Designing a nanobody against a clostridial Spo0A homolog

The surface this nanobody covers is a patch of helices, strand and loops, where hydrophobic side chains lie among charged ones. It belongs to a stage 0 sporulation protein A homolog from Clostridia, possibly a single domain of that protein. The structures and every effect on binding come from a model's assessment of predicted interfaces, not from measurement.

The target sequence is: MKDPVILVAEDSKYMRTVIGMTIKGMGYNSLFFAADGFETIEKAILLKPDIITLDITIPKINGLDVIPEILEVSPSSIIIMVTAMHNQDIIKQAIKSGASDFIHKPFQKETLENVIRSHVQKISV

The starting nanobody is: EVQLQESGGGLVQAGGSLRLSCAASGSVFSINEYGWYRQAPGKQREVVAVIQDNGETKYVDSVKGRFTISRDNAKNTVYLQMNSLKPEDTAVYYCNVNIFSPLLSQEWGKGTLVTVSS

Co-folded model of the target and the binder:
Amino acid sequence: MKDPVILVAEDSKYMRTVIGMTIKGMGYNSLFFAADGFETIEKAILLKPDIITLDITIPKINGLDVIPEILEVSPSSIIIMVTAMHNQDIIKQAIKSGASDFIHKPFQKETLENVIRSHVQKISV
Amino acid sequence: EVQLQESGGGLVQAGGSLRLSCAASGSVFSINEYGWYRQAPGKQREVVAVIQDNGETKYVDSVKGRFTISRDNAKNTVYLQMNSLKPEDTAVYYCNVNIFSPLLSQEWGKGTLVTVSS
């Protein structure tokens, strides 16, 4: 059974822990972390992740600007934005840049689990 | 509170080898991953290699076949064996850990300089 490679790009220790523990609780063990936009791009190159959870407000490179850089180096990565923002223009911009899904903060653990599971099923054939 | 102690840097001729070490001490509970990163003068920091708690390794393409990351869990130590060194490998090398204790924290070493002369 393939263990999807998951990169969590989040600068908040609390949010990294919540997302990371949720993913481990789902039984996924190929789990990596990035705390800024530069590290996110470097790990996308290194890991070619199946799934990336990406905070829009990640430091150094804005999360919206990171999306096209990730897809340049890892075009098959599924990017799930994690945002406290409800602005439809930002959501439209992220979709136009290649984001596959969104999770709004604050979120229930089940919401994150369902979104990730949904996209993992799309990878497995 | 985890502290990282790097060693093994220095000056070496092109084609030579060095072995970097990084020992983690303190409240080492659950290390999710070790990593080696490097930063050349005037450039962005880049990841070189990572090793997961399950032993899985990944390398940046520029070092594949030349560098080997390994870990000794009994000593809480990560190593980077660097063979066939090139002048473009010249950088400050940093070790990094991602630890659950109880929040996921990322801890960095202070760096060790590797200089490869042509």

Numbering runs sequentially along each chain, with no antibody scheme. Mutations are always in the nanobody, and each variant is built on and compared with the best so far, the working design.

What happens with glutamine in place of Glu33 and tryptophan in place of Tyr59? Predicted binding is greatly reduced. Glu33, in CDR1, forms a salt bridge with target Lys43, while Tyr59, in CDR2, only grazes target Leu46. The model cannot place the variant reliably, and either the lost charge or the added bulk could be responsible.

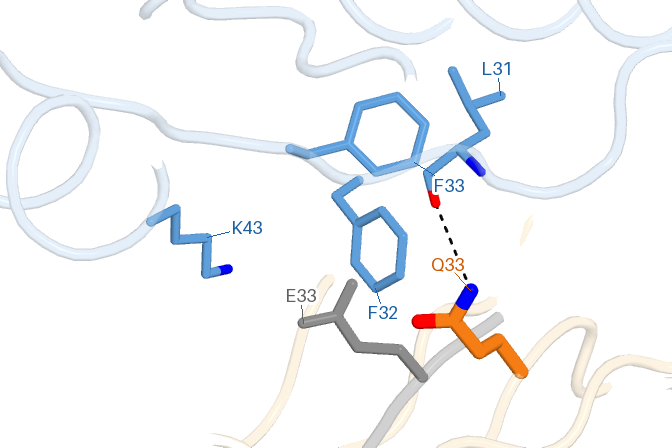
Glutamine in place of Glu33 near target Phe32 and Lys43, with the old side chain gray, the new one orange and target residues blue. The close-ups each come from a single predicted structure, whose polar contacts are dashed; the text counts only contacts that most of the models share.

What about aspartate in place of Glu56? Predicted binding is essentially unchanged. This CDR2 glutamate only brushes target Ser30, and the shorter aspartate makes no lasting contact, so there seems little to lose. The starting sequence remains the working design.

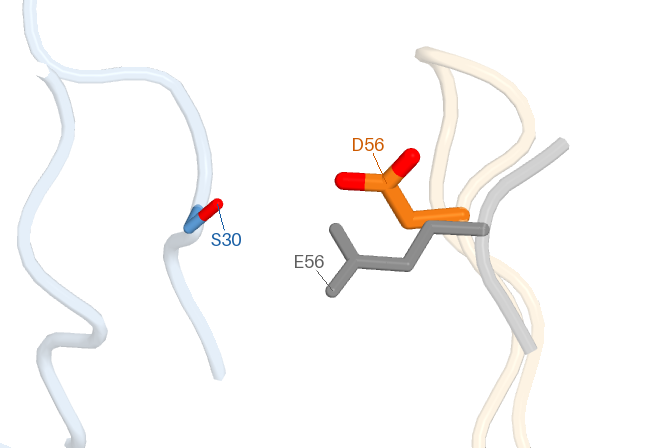
Aspartate in place of Glu56, with target Ser30.

How does a variant fare with tyrosine in place of Val50 and valine in place of Phe100? It is far less likely to bind, by the model, and has no dependable pose. Val50, in CDR2, rests against target Phe32 and Leu46, and Phe100, in CDR3, against target Met21. Tyrosine may crowd the first site, or valine may fall short of the second.

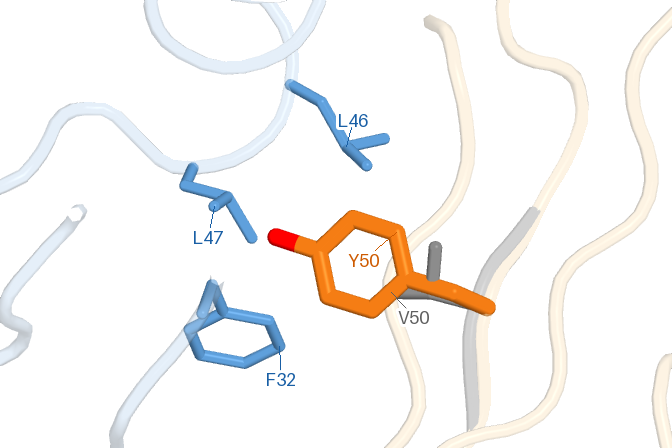
Tyrosine in place of Val50, overlaid on the earlier pose, with target Phe32, Leu46 and Leu47.

Suppose we put glutamine in place of Glu33 and threonine in place of Leu104? The variant is predicted to bind much worse, and its position is uncertain. Leu104, in CDR3, lies against target Arg16, Thr17 and Phe33, with its backbone hydrogen bonding to the first two. Threonine offers less hydrophobic surface, but the salt bridge is removed too, so the effects cannot be separated.

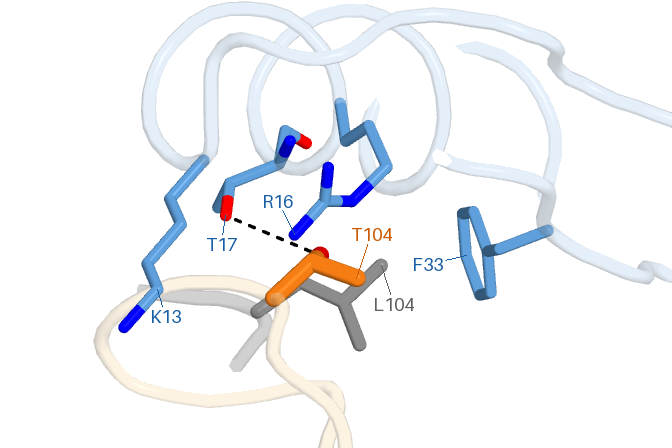
Threonine in place of Leu104, with target Arg16, Thr17 and Phe33.

What does histidine in place of Glu33 do alone? Predicted binding is sharply reduced, with no trustworthy pose. Histidine carries no negative charge to pair with target Lys43. Because this is the only mutation, it gives direct reason to think that the glutamate matters.

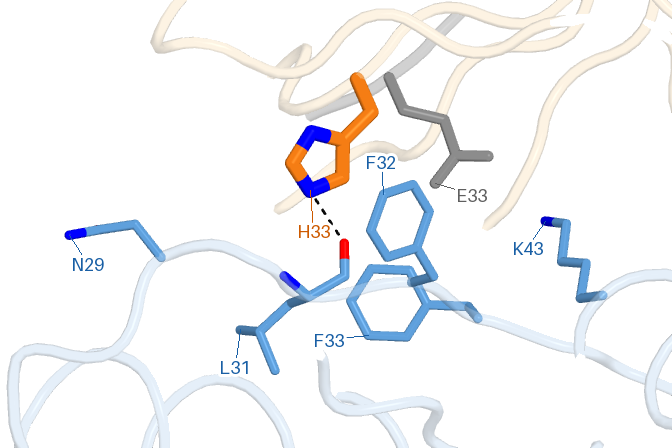
Histidine in place of Glu33, with target Phe32, Phe33 and Lys43.

And asparagine in place of Leu103, with glycine in place of Ser105? By the model, binding becomes far less likely. Both CDR3 residues lean on target Lys13, and Leu103 also on target Thr17. The variant finds no settled position, perhaps because asparagine is polar or because glycine loosens the loop.

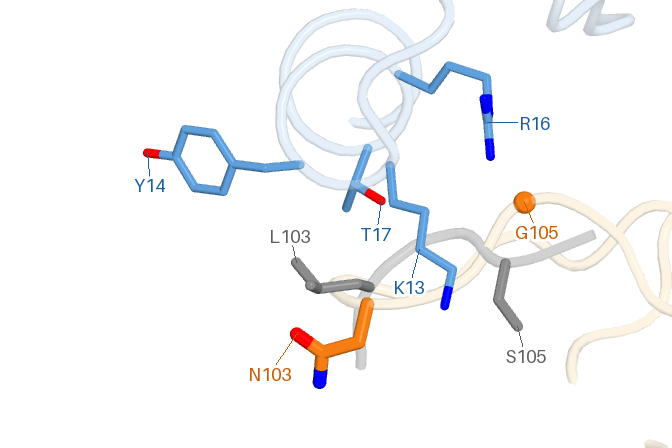
Asparagine in place of Leu103 and glycine in place of Ser105, with target Lys13 and Thr17.

What follows from aspartate in place of Asn32 and isoleucine in place of Glu33? Predicted binding is greatly reduced. Asn32, in CDR1, hydrogen bonds to target Lys24, which an acid might seem to suit. Yet no reliable pose emerges, suggesting that a charge next door cannot replace the Glu33 salt bridge.

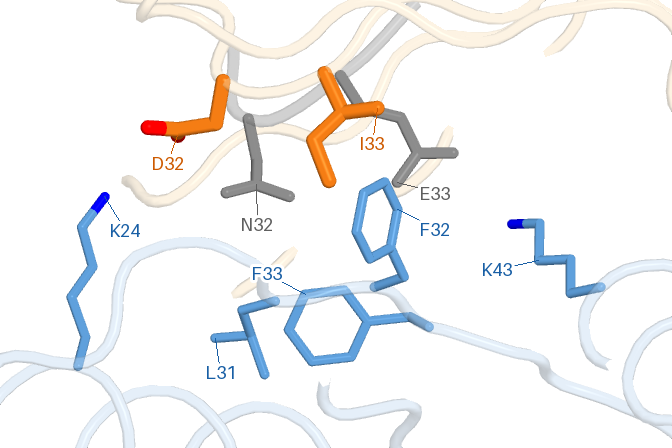
Aspartate in place of Asn32 and isoleucine in place of Glu33, with target Lys24 and Lys43.

How about lysine in place of Leu104? This variant is predicted to bind far worse, and the model cannot settle where it sits. A positive charge replaces a hydrophobic side chain beside target Arg16 and Phe33, plausibly repelling the arginine and suiting the aromatic ring less well.

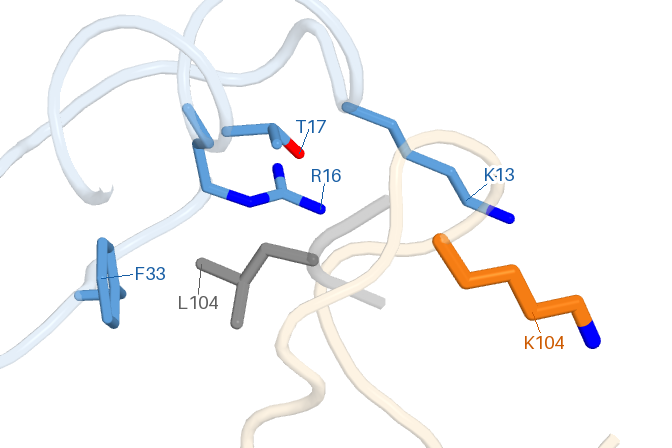
Lysine in place of Leu104, overlaid on the earlier pose, with target Arg16, Thr17 and Phe33.

What comes of serine in place of Pro102? Predicted binding is much reduced, and the pose becomes uncertain. Pro102 hardly reaches target Thr17, so contacts do not explain this. Proline restricts the backbone and may hold CDR3 in shape.

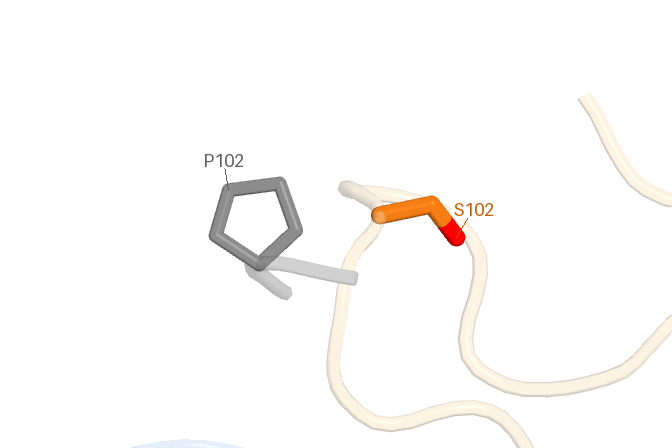
Serine in place of Pro102, overlaid on the earlier pose, with no target residue near enough to draw.

What would tyrosine in place of Gln52 do? It makes the nanobody far less likely to bind, by the model. Gln52, in CDR2, hydrogen bonds to the backbone of target Asn29 and Leu31 and lies against target Phe32. The variant cannot be placed with confidence, probably because a bulky ring cannot reproduce the amide's bonds.

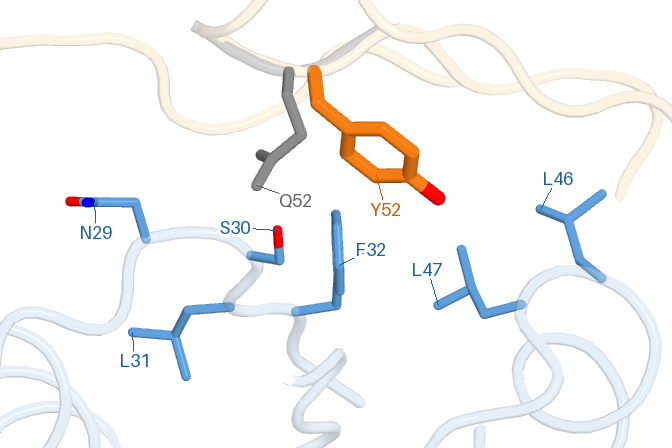
Tyrosine in place of Gln52, with target Asn29, Leu31 and Phe32.

Now consider glutamate in place of Asn32 and methionine in place of Glu33: what happens? The variant is predicted to bind much worse, with no dependable pose. The original partners are target Lys24 and Lys43, respectively, and methionine cannot form a salt bridge. Every variant lacking Glu33 has fared badly, and the starting sequence still stands.

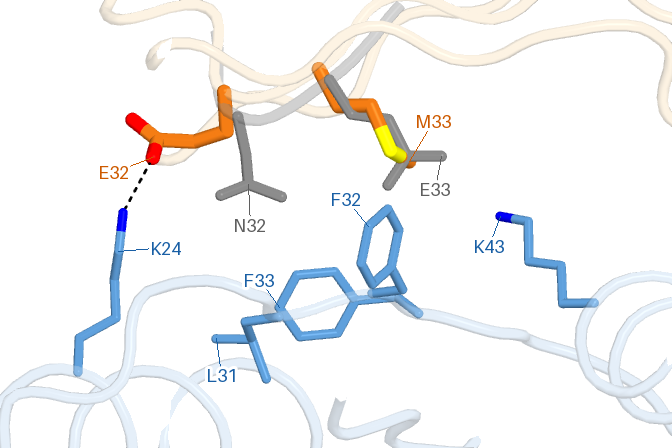
Glutamate in place of Asn32 and methionine in place of Glu33, with target Lys24 and Lys43.

What about phenylalanine in place of Asn98? Predicted binding is greatly improved. The CDR3 asparagine barely reaches target Phe33 and Lys43, whereas the ring packs against target Arg16, Phe33, Ala34 and Ala35, apparently filling an underused, largely hydrophobic site. Nanobody Glu33 gains a hydrogen bond to the backbone of target Phe33, while framework Tyr37 loses its bond to target Glu39. This becomes the working design.

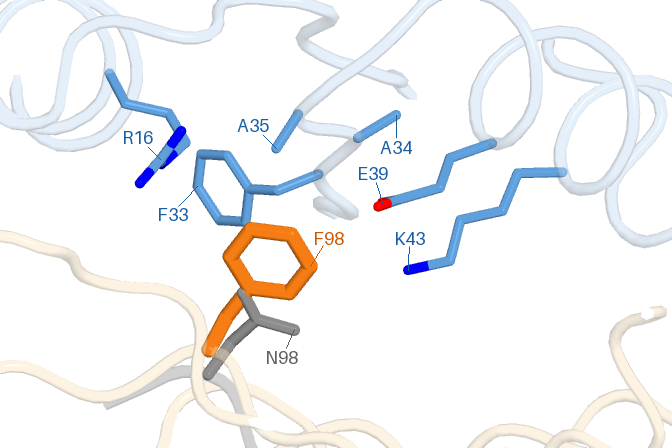
Phenylalanine in place of Asn98, with target Arg16, Phe33, Ala34 and Ala35.

How do tyrosine in place of Phe100 and isoleucine in place of Ser105 fare together? The variant is predicted to bind better, and both are kept. Either ring only skims target Thr17 and Met21 here. Isoleucine, like serine, meets target Lys13, and may better suit the lysine's hydrocarbon stem. Nanobody Asn32 gains a bond to the backbone of target Leu31, and framework Trp108 reaches target Glu39. Neither mutation can be credited alone.

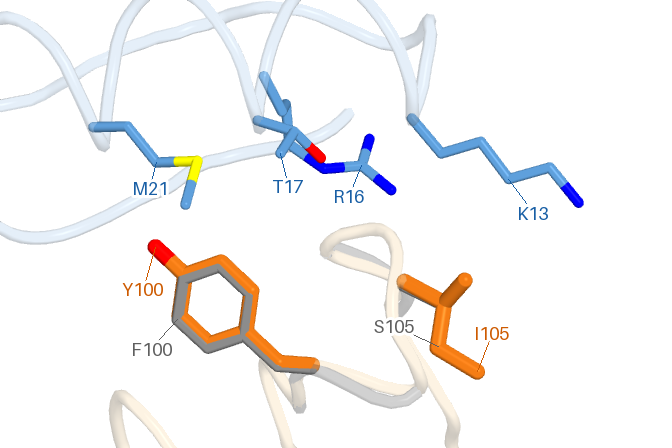
Tyrosine in place of Phe100 and isoleucine in place of Ser105, with target Lys13, Thr17 and Met21.

What if we put glutamate in place of Asp53 and glycine in place of Phe98? Binding is far less likely, by the model, and no reliable pose remains. Asp53, in CDR2, forms a salt bridge with target Lys24, and glutamate preserves its charge. Glycine removes the whole ring from beside target Phe33, making it the likelier, though unproven, cause.

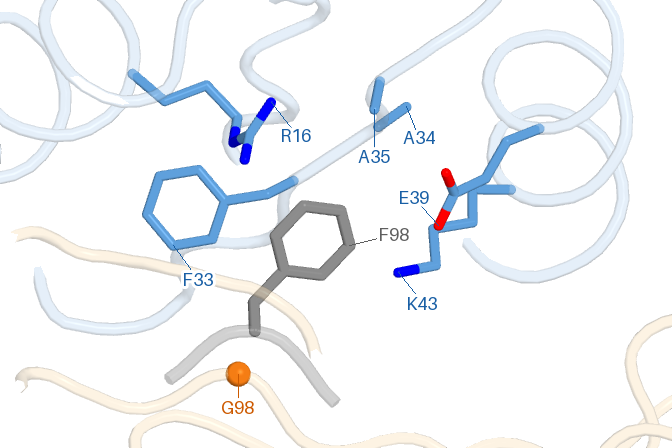
Glycine in place of Phe98, with target Arg16, Phe33, Ala34 and Ala35.

And phenylalanine in place of Tyr100, with glycine in place of Leu103? Predicted binding is reduced. Phenylalanine just brushes target Thr17, and glycine gives up leucine's packing against target Lys13 and Thr17, a plausible cost. Nanobody Leu104 gains a backbone bond to target Lys13, but the recent Asn32 and Trp108 contacts disappear. The working design stays as it is.

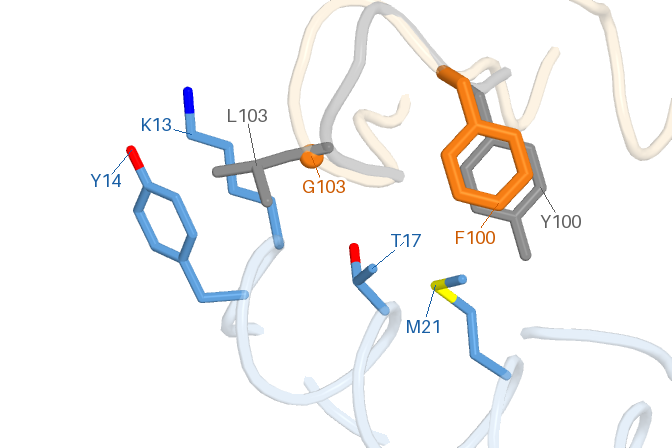
Phenylalanine in place of Tyr100 and glycine in place of Leu103, with target Lys13, Thr17 and Met21.

What does asparagine in place of Gln52 do? Predicted binding is improved, and the mutation is carried forward. The shorter amide keeps the bond to the backbone of target Asn29 and the contact with target Phe32, though both it and nanobody Asn32 let go of target Leu31, and Trp108 leaves target Glu39. Nanobody Asn54 and Glu56 now rest on target Asn29 and Ser30, suggesting that CDR2 sits closer.

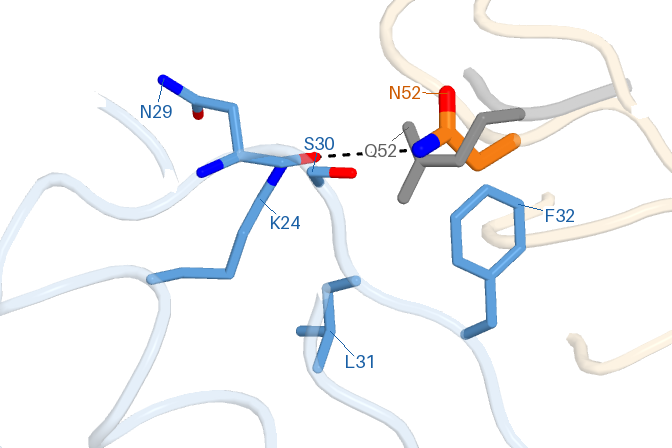
Asparagine in place of Gln52, with target Asn29, Leu31 and Phe32.

What follows from valine in place of Glu56 and isoleucine in place of Leu104? The variant is more likely to bind, by the model, and becomes the working design. Valine gives up the glutamate's hydrogen bond to target Ser30 but offers target Phe32 a hydrophobic partner. Isoleucine retains leucine's contacts. Nanobody Val50 reaches target Lys43, Asn54 bonds to the backbone of target Asn29, and Trp108 regains target Glu39. The gain belongs to the pair.

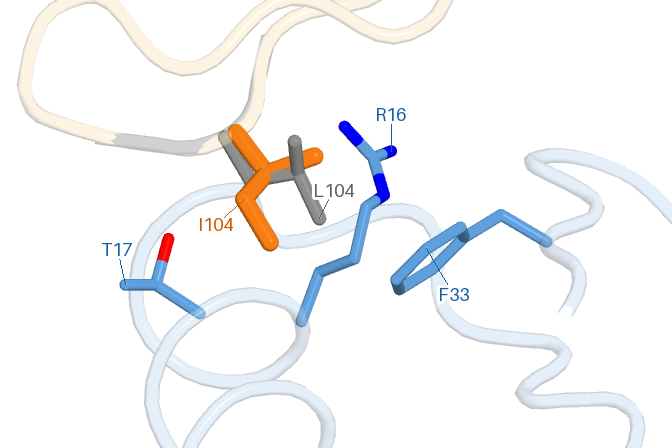
Isoleucine in place of Leu104, with target Arg16, Thr17 and Phe33.

How about asparagine in place of Asp53 and phenylalanine in place of Tyr100? Predicted binding is about the same, and neither is kept. The salt bridge to target Lys24 fades to a light touch, the ring loses its packing on target Met21, and nanobody Asn54 loses its hydrogen bond. These contacts therefore seem less important than they look.

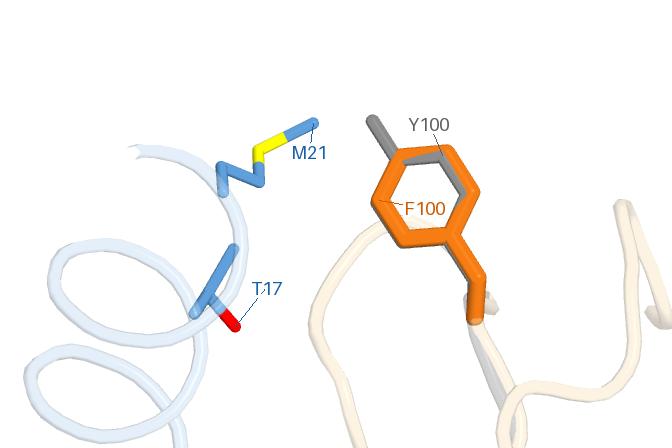
Phenylalanine in place of Tyr100, with target Thr17 and Met21.

The best design carries the mutations to Asn52, Val56, Phe98, Tyr100, Ile104 and Ile105. It has a confidently modelled interface and is predicted to bind far better than the start.

Its sequence is: EVQLQESGGGLVQAGGSLRLSCAASGSVFSINEYGWYRQAPGKQREVVAVINDNGVTKYVDSVKGRFTISRDNAKNTVYLQMNSLKPEDTAVYYCNVFIYSPLIIQEWGKGTLVTVSS

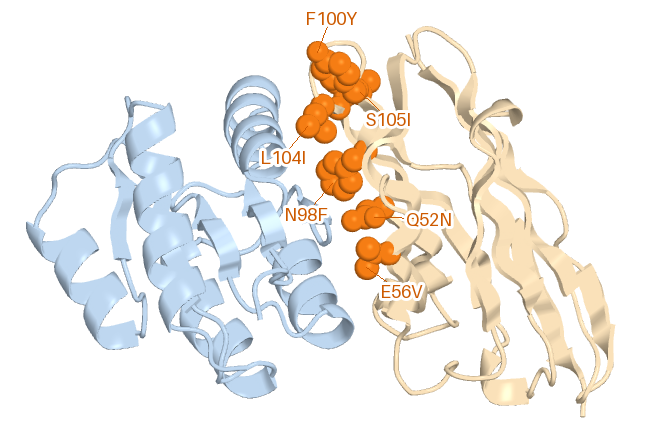
The final complex, with the target pale blue, the nanobody pale orange and the changed side chains as orange spheres.

What does this target want from a binder? The predictions favor an aromatic ring at nanobody position 98, against target Arg16, Phe33, Ala34 and Ala35, and glutamate at 33, facing target Lys43. They favor a short amide at 52 for the target backbone around Asn29. With less direct evidence, they favor small hydrophobic residues at 50 and 56 beside target Phe32, and branched hydrophobic ones at 103 to 105 along the target helix bearing Lys13 and Thr17. The acid at 53 and the tyrosine hydroxyl at 100 appear negotiable. The predictions argue against removing the charge at 33, placing a bulky ring at 52 or a positive charge at 104, and giving up Pro102, however little of the target it touches.